# Side-chain swaps in a nanobody designed against a bacterial mRNA interferase

The starting design is a nanobody of 123 residues, modelled with all three of its binding loops (CDRs) against a bacterial mRNA interferase.

Target sequence: MNKPNRNPGQSPSPKRGEIYWVNLDPTVGSEIRKTRPCVVVSLTVINERRRTIVVVPLSSAGTPRPPLVIAIPSAGPGRTARIDQIRSVDKARLAKPHGMLDHADLNTVEHALRTVLGL

Starting nanobody: QVQLVESGGGMVQPGGSLRLSCAASGFTLRDDATHWVRRAPGKGPEWVSTIGGFSGSTYYADSVKGRFTISRDNAKNTLYLQMNSLKPEDTALYYCAKDVWSDESPSQPQAYWGQGTQVTVSS

In silico complex, binder last:
């Protein structure tokens, strides 16, 4: 199901913590592919000013293995974030919204990102 | 056996209001995002609105923003779409939908759908 076209200056930009279905293709190798739910991790004020945003793909399965695979139950039962698959995407890749992580889950994703990125 | 049953459609004059309902069974509305989608005559599906599961956050297409309100009653496991200031362009078959999460997903997201309820806005 396709999402209506959005212009950044006329529609709200995605906010940090929101979840959207995102078309991740094309990809190579072990990159997560297809259209998947992803959480927006770039700051809302940056998202408002740029064509690209930064996302972390989510999965309906997988055993949590911090810091690379972390549980995010506010996205739904048994769901995880794939921290090492963080990527920049153009807003045109975004399809329909799915919701938003609660603050606890977003904080867990933030902590895992700092660890994985050596920050 | 996810089932979604829409109701509340009908004929209305421009500027009028309708409230659509979607009775859900086989899953709990709080556990996942649910959507309203419409199909106008001769057109493909158009996303209208989403309410997030745990978050309860709401999202709207630009064409309906300010006029339509998505909501739900968790006790009744029922999704609603309040449609105000209706226009002839809103004439469509309205469906509620639930996303399918799968690591083997196709190129396009999959969803469970109801049978739809017809909304007709004409003078």
């Amino acid at each position: 199901m396709n999402k209506p076209n959005r212009n950044p200056g006329q529609s709200p930009s995605p906010k940090r913590g929101e979840i959207y279905w995102v078309n991740l293709d094309p990809t190579v190798g072990s990159e997560i592919r297809k259209t998947r739910p992803c959480v927006v991790v770039s700051l809302t004020v940056i998202n408002e000013r740029r064509r690209t945003i930064v996302v972390v793909p989510l999965s309906s399965a997988g055993t949590p293995r911090p810091p690379l695979v972390i549980a995010i139950p506010s996205a739904g039962p048994g769901r995880t974030a794939r921290i090492d698959q963080i990527r920049s995407v153009d807003k045109a890749r975004l399809a329909k919204p799915h919701g938003m992580l609660d603050h606890a889950d977003l904080n867990t994703v933030e902590h895992a990102l700092r660890t994985v990125l050596g920050l | 056996q996810v089932q979604l049953v829409e109701s509340g459609g009908g004929m209305v004059q421009p500027g009028g209001s309708l409230r659509l309902s979607c009775a859900a069974s086989g899953f709990t509305l709080r556990d996942d995002a649910t959507h309203w989608v419409r199909r106008a005559p001769g057109k493909g599906p158009e996303w209208v609105s989403t309410i997030g599961g745990f978050s309860g956050s709401t999202y709207y297409a630009d064409s309906v923003k300010g006029r339509f309100t998505i909501s739900r009653d968790n006790a009744k496991n029922t999704l609603y779409l309040q449609m105000n200031s209706l226009k002839p362009e809103d004439t469509a078959l309205y469906y509620c939908a639930k996303d399918v999460w799968s690591d083997e997903s196709p190129s396009q997201p999959q969803a469970y759908w109801g049978q739809g309820t017809q909304v007709t806005v004409s003078s």

Residues are numbered sequentially along each chain, not by an antibody convention. CDR3 lays Trp101 among target Trp21, Pro37, Leu58, Ser59, Ser60, Arg79 and His98, while its Asp99 and Asp103 pair with target Lys96 and Arg36. In CDR1, Asp32 pairs with target Arg79, and His35 rests on target Lys96. In CDR2, Phe54 meets target Ser74, and Tyr59 lies against target Glu18 and Pro97.

All structures and binding effects here are computed predictions and may be mistaken. Each mutant carries swaps in the nanobody and is compared with the parent, the best design up to that point.

1. Introduced together, serine in place of Phe54 and leucine in place of Trp101 are a large setback for predicted binding. The mutant has no reliable pose. In the parent, Phe54 lies on target Ser74, and Trp101 spans a broad patch and hydrogen-bonds to target His98. Smaller side chains probably cover less of this surface, but the two effects cannot be separated. Neither swap is kept.

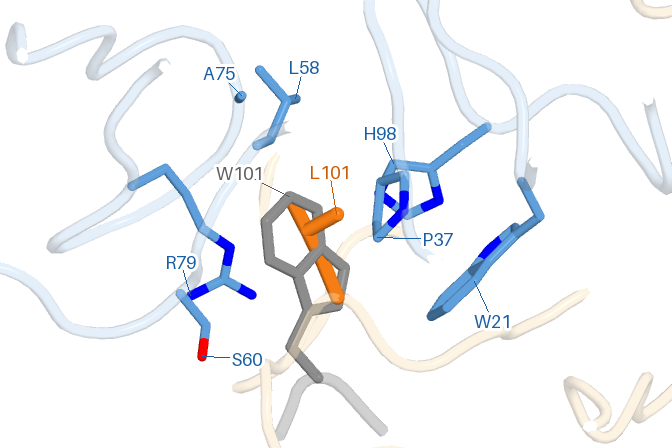
Leucine (new, orange) in place of Trp101 (old, gray), with target residues in blue, including Trp21, Pro37, Leu58, Arg79 and His98. These views use one predicted model apiece and draw its polar contacts as dashes; the discussion ignores those that don't recur across predictions.

2. For binding to the target, aspartate in place of Glu104 in CDR3 is predicted to be beneficial. The glutamate has no lasting contact, and the aspartate only grazes target Lys34. The shorter side chain may hold its negative charge nearer that lysine, although so faint a contact explains little. This mutant becomes the parent.

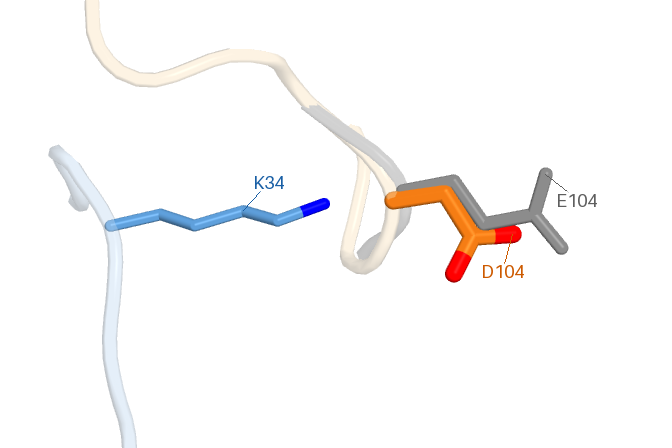
Aspartate in place of Glu104, with target Lys34.

3. Consider tyrosine in place of Phe54, which greatly worsens computed binding. The parent's CDR2 ring rests against target Ser74 and Asp102, whereas the mutant cannot be placed with confidence. Tyrosine adds only a hydroxyl group, and the contacts do not explain so large an effect. Phe54 stays.

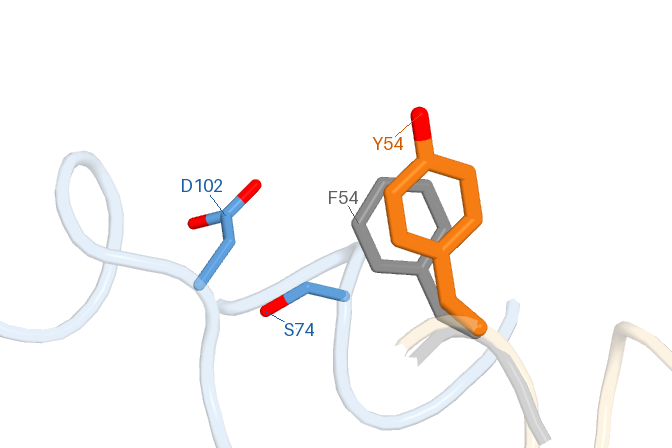
Tyrosine in place of Phe54, laid onto the parent's pose, with target Ser74 and Asp102.

4. The mutant with valine in place of Tyr59 shows sharply reduced predicted binding. This CDR2 tyrosine hydrogen-bonds to target Glu18 and the Gly99 backbone, and lies against Pro97. Valine, short and nonpolar, touches only target Gly99 and Met100. The pose shifts, breaking the bond from binder Asp32 to target His98 and bringing binder Lys65 near the similarly charged target Lys15. Tyrosine seems to help set the nanobody's orientation, and it is retained.

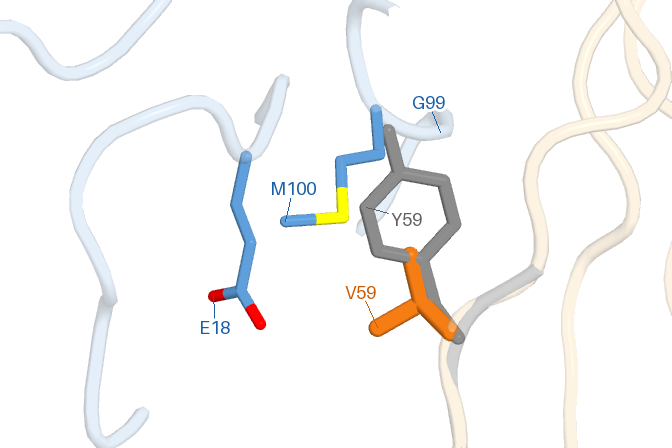
Valine in place of Tyr59, with the parent laid onto the new pose beside target Glu18, Gly99 and Met100.

5. With aspartate in place of Gly52 and alanine in place of Gly53, the nanobody is expected to bind far more weakly than the parent. Both CDR2 glycines skim target His98, and Gly52 also skims target Gly99. No dependable pose emerges for the mutant. Added side chains may crowd the target strand or strain the loop, and either swap could be responsible. Both glycines stay.

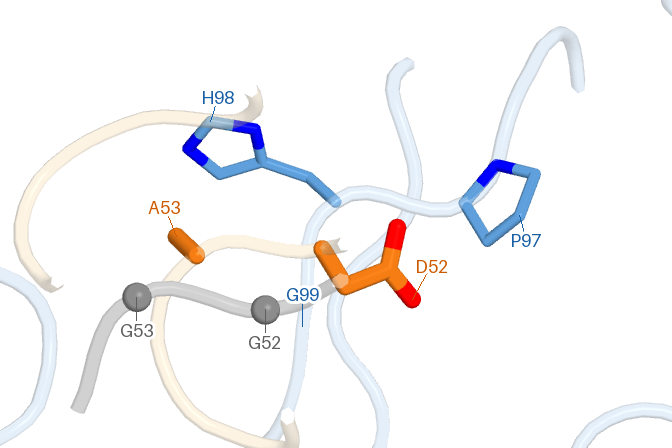
Aspartate and alanine in place of Gly52 and Gly53, with target Pro97, His98 and Gly99.

6. In the mutant with tyrosine in place of Asp99, the modelled interaction is strengthened. The CDR3 aspartate hydrogen-bonds to target Trp21 and His98 and forms a salt bridge with Lys96. Tyrosine gives up these bonds and packs against target Trp21 and Lys96. An aromatic ring suits an indole and the hydrocarbon stem of a lysine, and probably costs less to remove from water than a carboxylate. Tyr99 is carried forward.

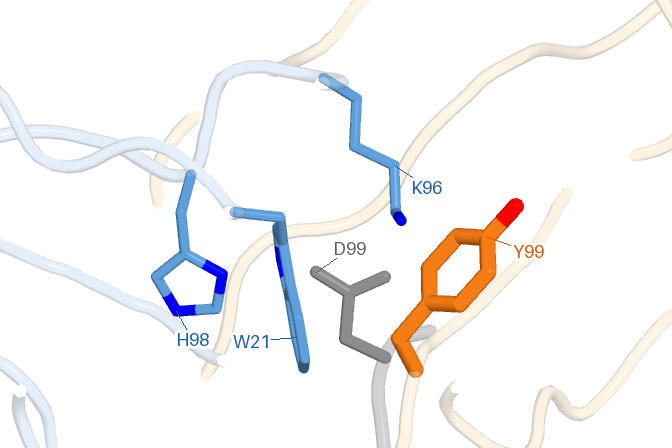
Tyrosine in place of Asp99, with target Trp21, Lys96 and His98.

7. Introduced into this parent, glycine in place of Ser105 is a neutral change for predicted binding. This CDR3 position bonds to target Lys34 through its backbone, which glycine can also do. Nearby, binder Asp103 trades a hydrogen bond to target Ser59 for one from its own backbone to target Ser60. The serine side chain appears dispensable, and the parent stands.

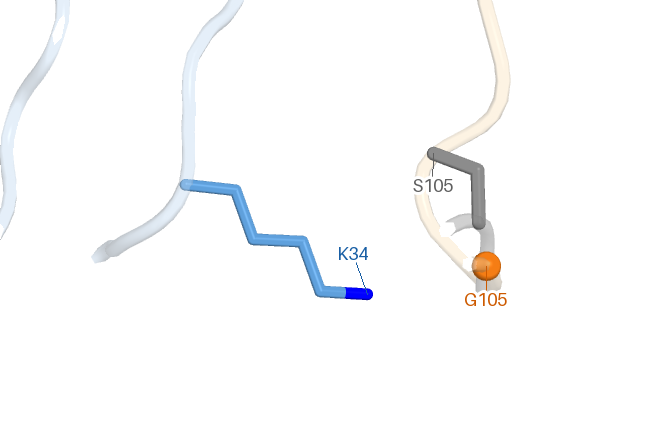
Glycine in place of Ser105, with target Lys34.

8. For computed binding, tyrosine in place of Phe54 is inconsequential in the present parent. The ring still meets target Ser74, though no longer Asp102. The same swap is very damaging in mutant 3, before binder Tyr99 is present, so its effect seems to depend on the rest of the interface. Phenylalanine remains.

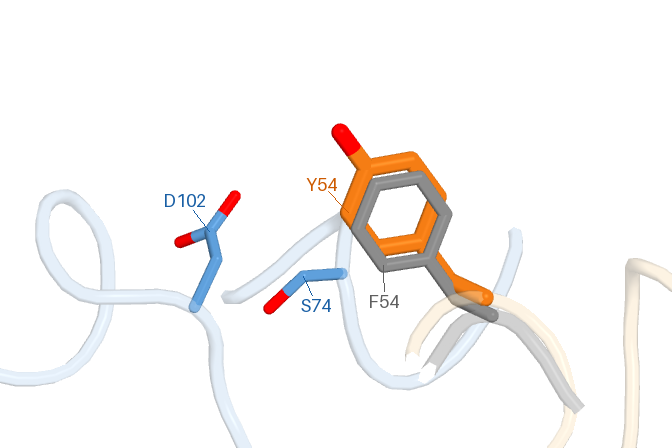
Tyrosine in place of Phe54, with target Ser74 and Asp102.

9. Consider aspartate in place of Tyr99 with alanine in place of Ser105, a pair that worsens predicted binding. Aspartate recovers its salt bridge to target Lys96 and its hydrogen bond to Trp21, but the ring's packing on that lysine is gone. Alanine keeps the backbone bond to target Lys34. Since mutant 6 tests position 99 alone, losing tyrosine is the likelier cause. Both swaps are dropped.

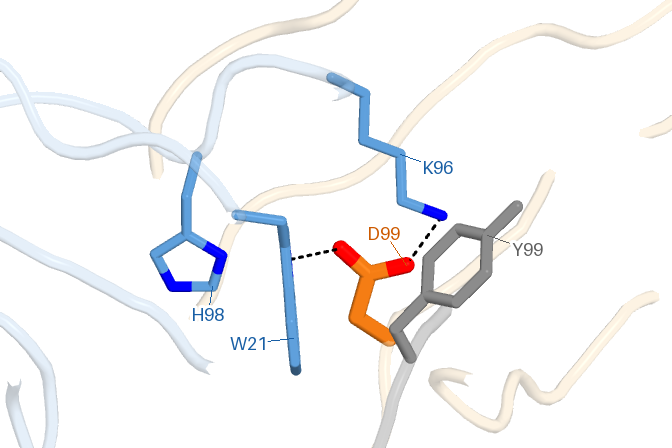
Aspartate in place of Tyr99, with target Trp21, Lys96 and His98.

10. The mutant with serine in place of Gly52 shows greatly reduced binding in the model. Like glycine, serine only brushes target His98 and Gly99. The losses lie elsewhere in CDR2, where Ser55 leaves target Met100 and Tyr59 loses its hydrogen bond to target Glu18. Even a small side chain apparently disturbs the loop, so Gly52 stays.

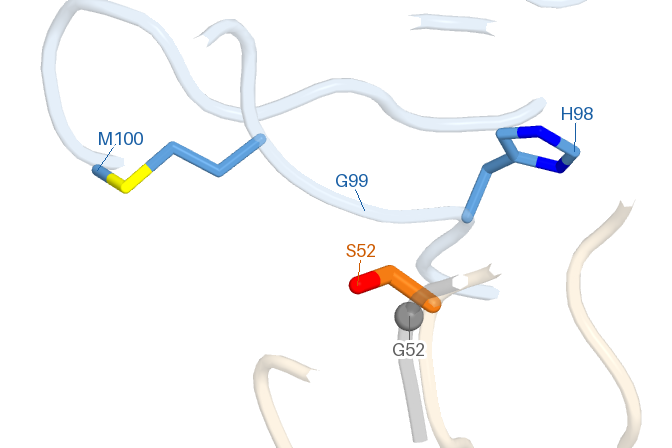
Serine in place of Gly52, with target His98, Gly99 and Met100.

11. With glutamine in place of Gly52 and tyrosine in place of Val100, the nanobody is predicted to bind much more weakly than the parent. The original residues make only glancing contacts, Gly52 with target His98 and Gly99, and CDR3's Val100 with target Trp21. Both swaps add bulk, but without a trustworthy pose, crowding is only a guess. Neither is adopted.

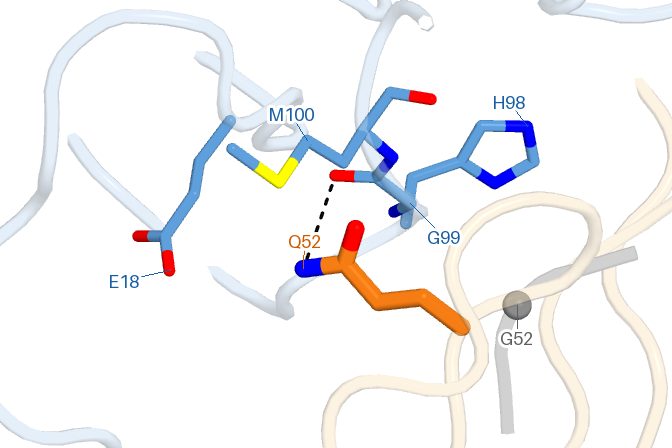
Glutamine in place of Gly52, with target Glu18, His98, Gly99 and Met100.

12. In the mutant with isoleucine in place of Asp32, the computed interaction is severely weakened. The CDR1 aspartate forms a salt bridge with target Arg79 and a hydrogen bond with target His98. A hydrocarbon side chain can supply neither, which may be why no convincing pose is found. The parent is unchanged.

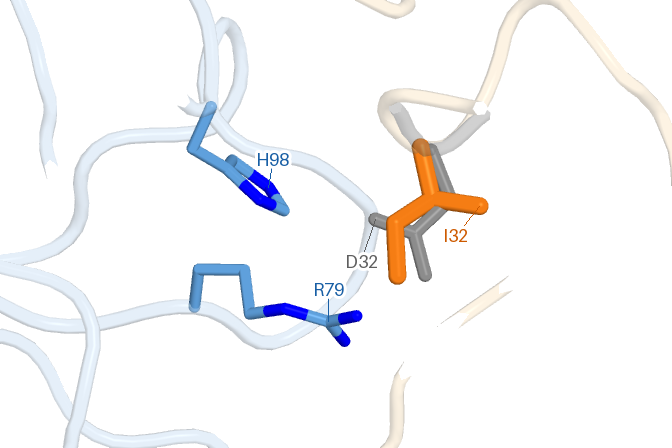
Isoleucine in place of Asp32, laid onto the parent's pose, with target Arg79 and His98.

13. Introduced at the same position, tyrosine in place of Asp32 is a major setback for predicted binding. Again the pose is uncertain. Tyrosine can form hydrogen bonds, but it is bulky and uncharged, which suggests that target Arg79 and His98 are better served by a compact acid. Asp32 is kept.

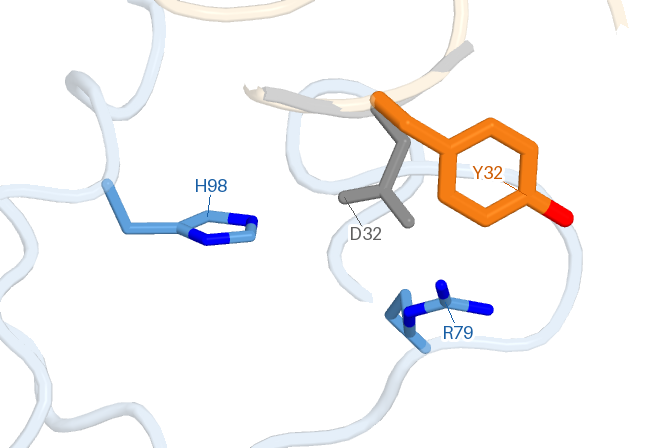
Tyrosine in place of Asp32, laid onto the parent's pose, with target Arg79 and His98.

14. For binding to the target, tyrosine in place of His35 together with glycine in place of Ser105 is predicted to be beneficial. In CDR1, histidine simply rests on target Lys96. Tyrosine keeps that contact and hydrogen-bonds to target Trp21, His98 and the Pro97 backbone, which also gains a bond from binder Thr50. Binder Gly105 now only grazes target Lys34. Because the glycine swap alone is neutral in mutant 7, the gain probably comes from tyrosine's longer reach. Both swaps enter the parent.

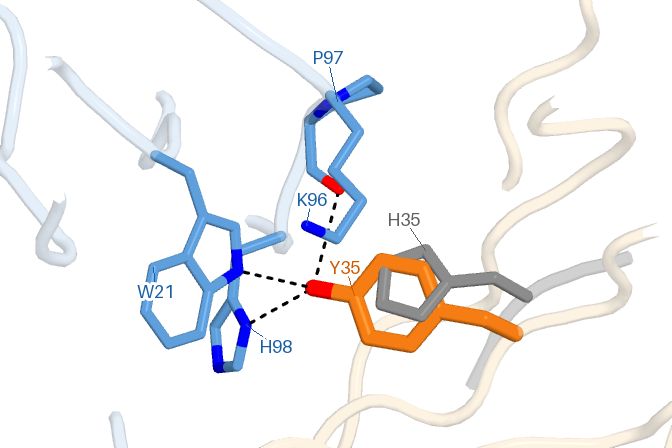
Tyrosine in place of His35, with target Trp21, Lys96, Pro97 and His98.

15. Consider histidine in place of Tyr35 with glutamate in place of Gln108, a combination that worsens modelled binding. Histidine retains only the contact with target Lys96. Binder Thr50 and Trp101 also lose hydrogen bonds to target Pro97 and Ser60, respectively. Position 108 in CDR3 has no stable contact before or after, so the contacts point toward position 35, though the added charge may contribute. The parent stands.

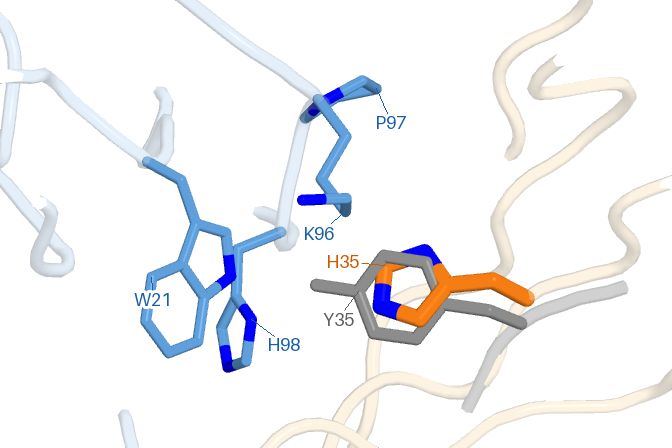
Histidine in place of Tyr35, with target Trp21, Lys96, Pro97 and His98.

16. The mutant with only glutamine in place of Gly52 shows much reduced predicted binding. Glutamine makes more contact than glycine, lying against target Gly99 and Met100 and bonding to the Met100 backbone. However, binder Asp32 and Tyr35 lose their respective bonds to target His98 and Pro97, and binder Phe54 leaves target Asp102. Making room for the side chain seems to cost more than its contacts repay, and glycine remains.

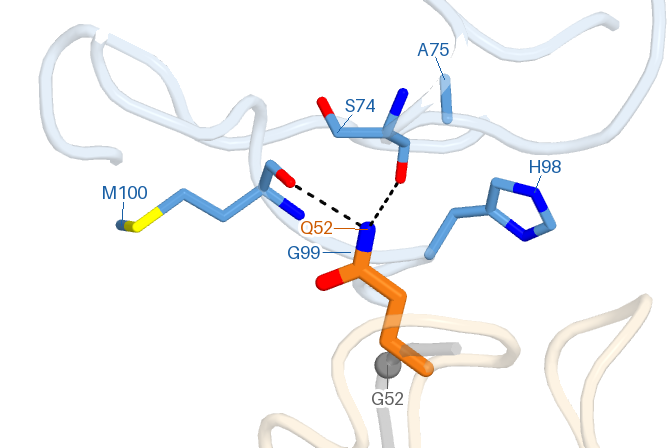
Glutamine in place of Gly52, with target Ser74, Ala75, His98, Gly99 and Met100.

17. With serine in place of Gln108, the nanobody is expected to bind about as strongly as the parent. Glutamine has no regular partner, and serine merely brushes target Met1. Binder Ser107 switches its hydrogen bond from target Asp25 to Arg33, apparently an even exchange. The swap is not carried forward.

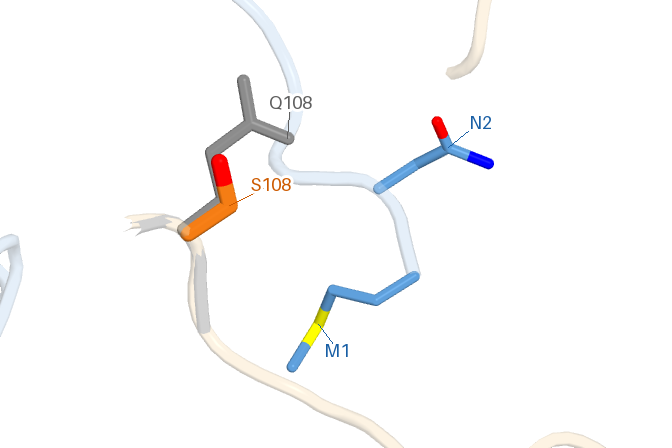
Serine in place of Gln108, with target Met1 and Asn2.

18. In the mutant with tryptophan in place of Asp32 and methionine in place of Tyr35, the predicted interaction is greatly weakened. Tryptophan lies against target Arg79 and methionine against target Lys96, but the salt bridge and hydrogen bonds of the old side chains vanish. Binder Tyr59 also loses its bond to target Glu18. New bonds from binder Asp103 to target Ser60 apparently do not compensate. Either swap may contribute, and neither is kept.

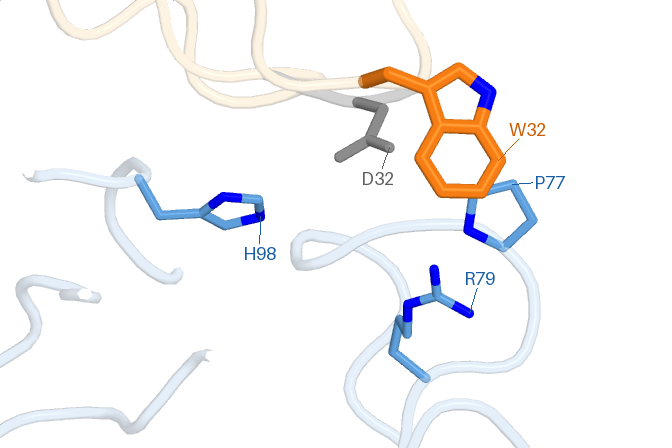
Tryptophan in place of Asp32, with target Pro77, Arg79 and His98.

The best design overall is mutant 14, which is predicted to bind far better than the starting nanobody. It carries tyrosine in place of both His35 and Asp99, aspartate in place of Glu104, and glycine in place of Ser105.

Final nanobody: QVQLVESGGGMVQPGGSLRLSCAASGFTLRDDATYWVRRAPGKGPEWVSTIGGFSGSTYYADSVKGRFTISRDNAKNTLYLQMNSLKPEDTALYYCAKYVWSDDGPSQPQAYWGQGTQVTVSS

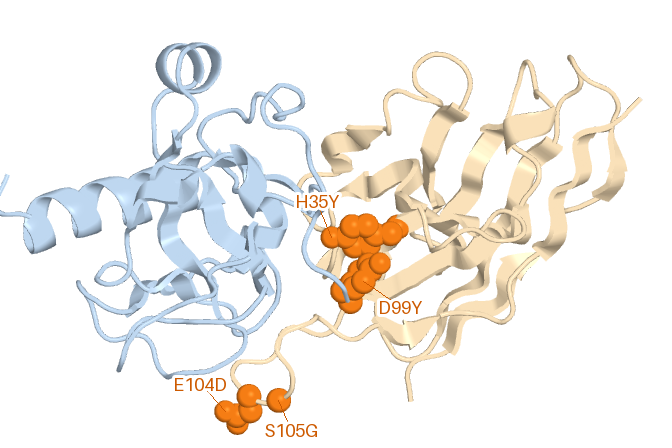
The whole final complex, with the target pale blue, the nanobody pale orange and the side chains that differ from the start as orange spheres.

Against this target, the predictions favor aromatic side chains around its Trp21, Lys96 and His98. Binder Tyr35 supplies hydrogen bonds, Tyr99 supplies packing that is preferred to a salt bridge, and Trp101 covers the adjoining patch, though it is never swapped alone. Around this core, they favor a short acid at binder position 32 for target Arg79, tyrosine at 59 for target Glu18, and aspartate over glutamate at 104. Binder Asp103 keeps its pairing with target Arg36 but is untested, and nothing tried improves on binder Phe54.

The predictions argue against adding a side chain at binder Gly52, placing bulky uncharged residues at 32, or shrinking Tyr59 to a small nonpolar residue. Binder positions 105 and 108 appear more forgiving, accepting glycine and serine, respectively, with little change in predicted binding.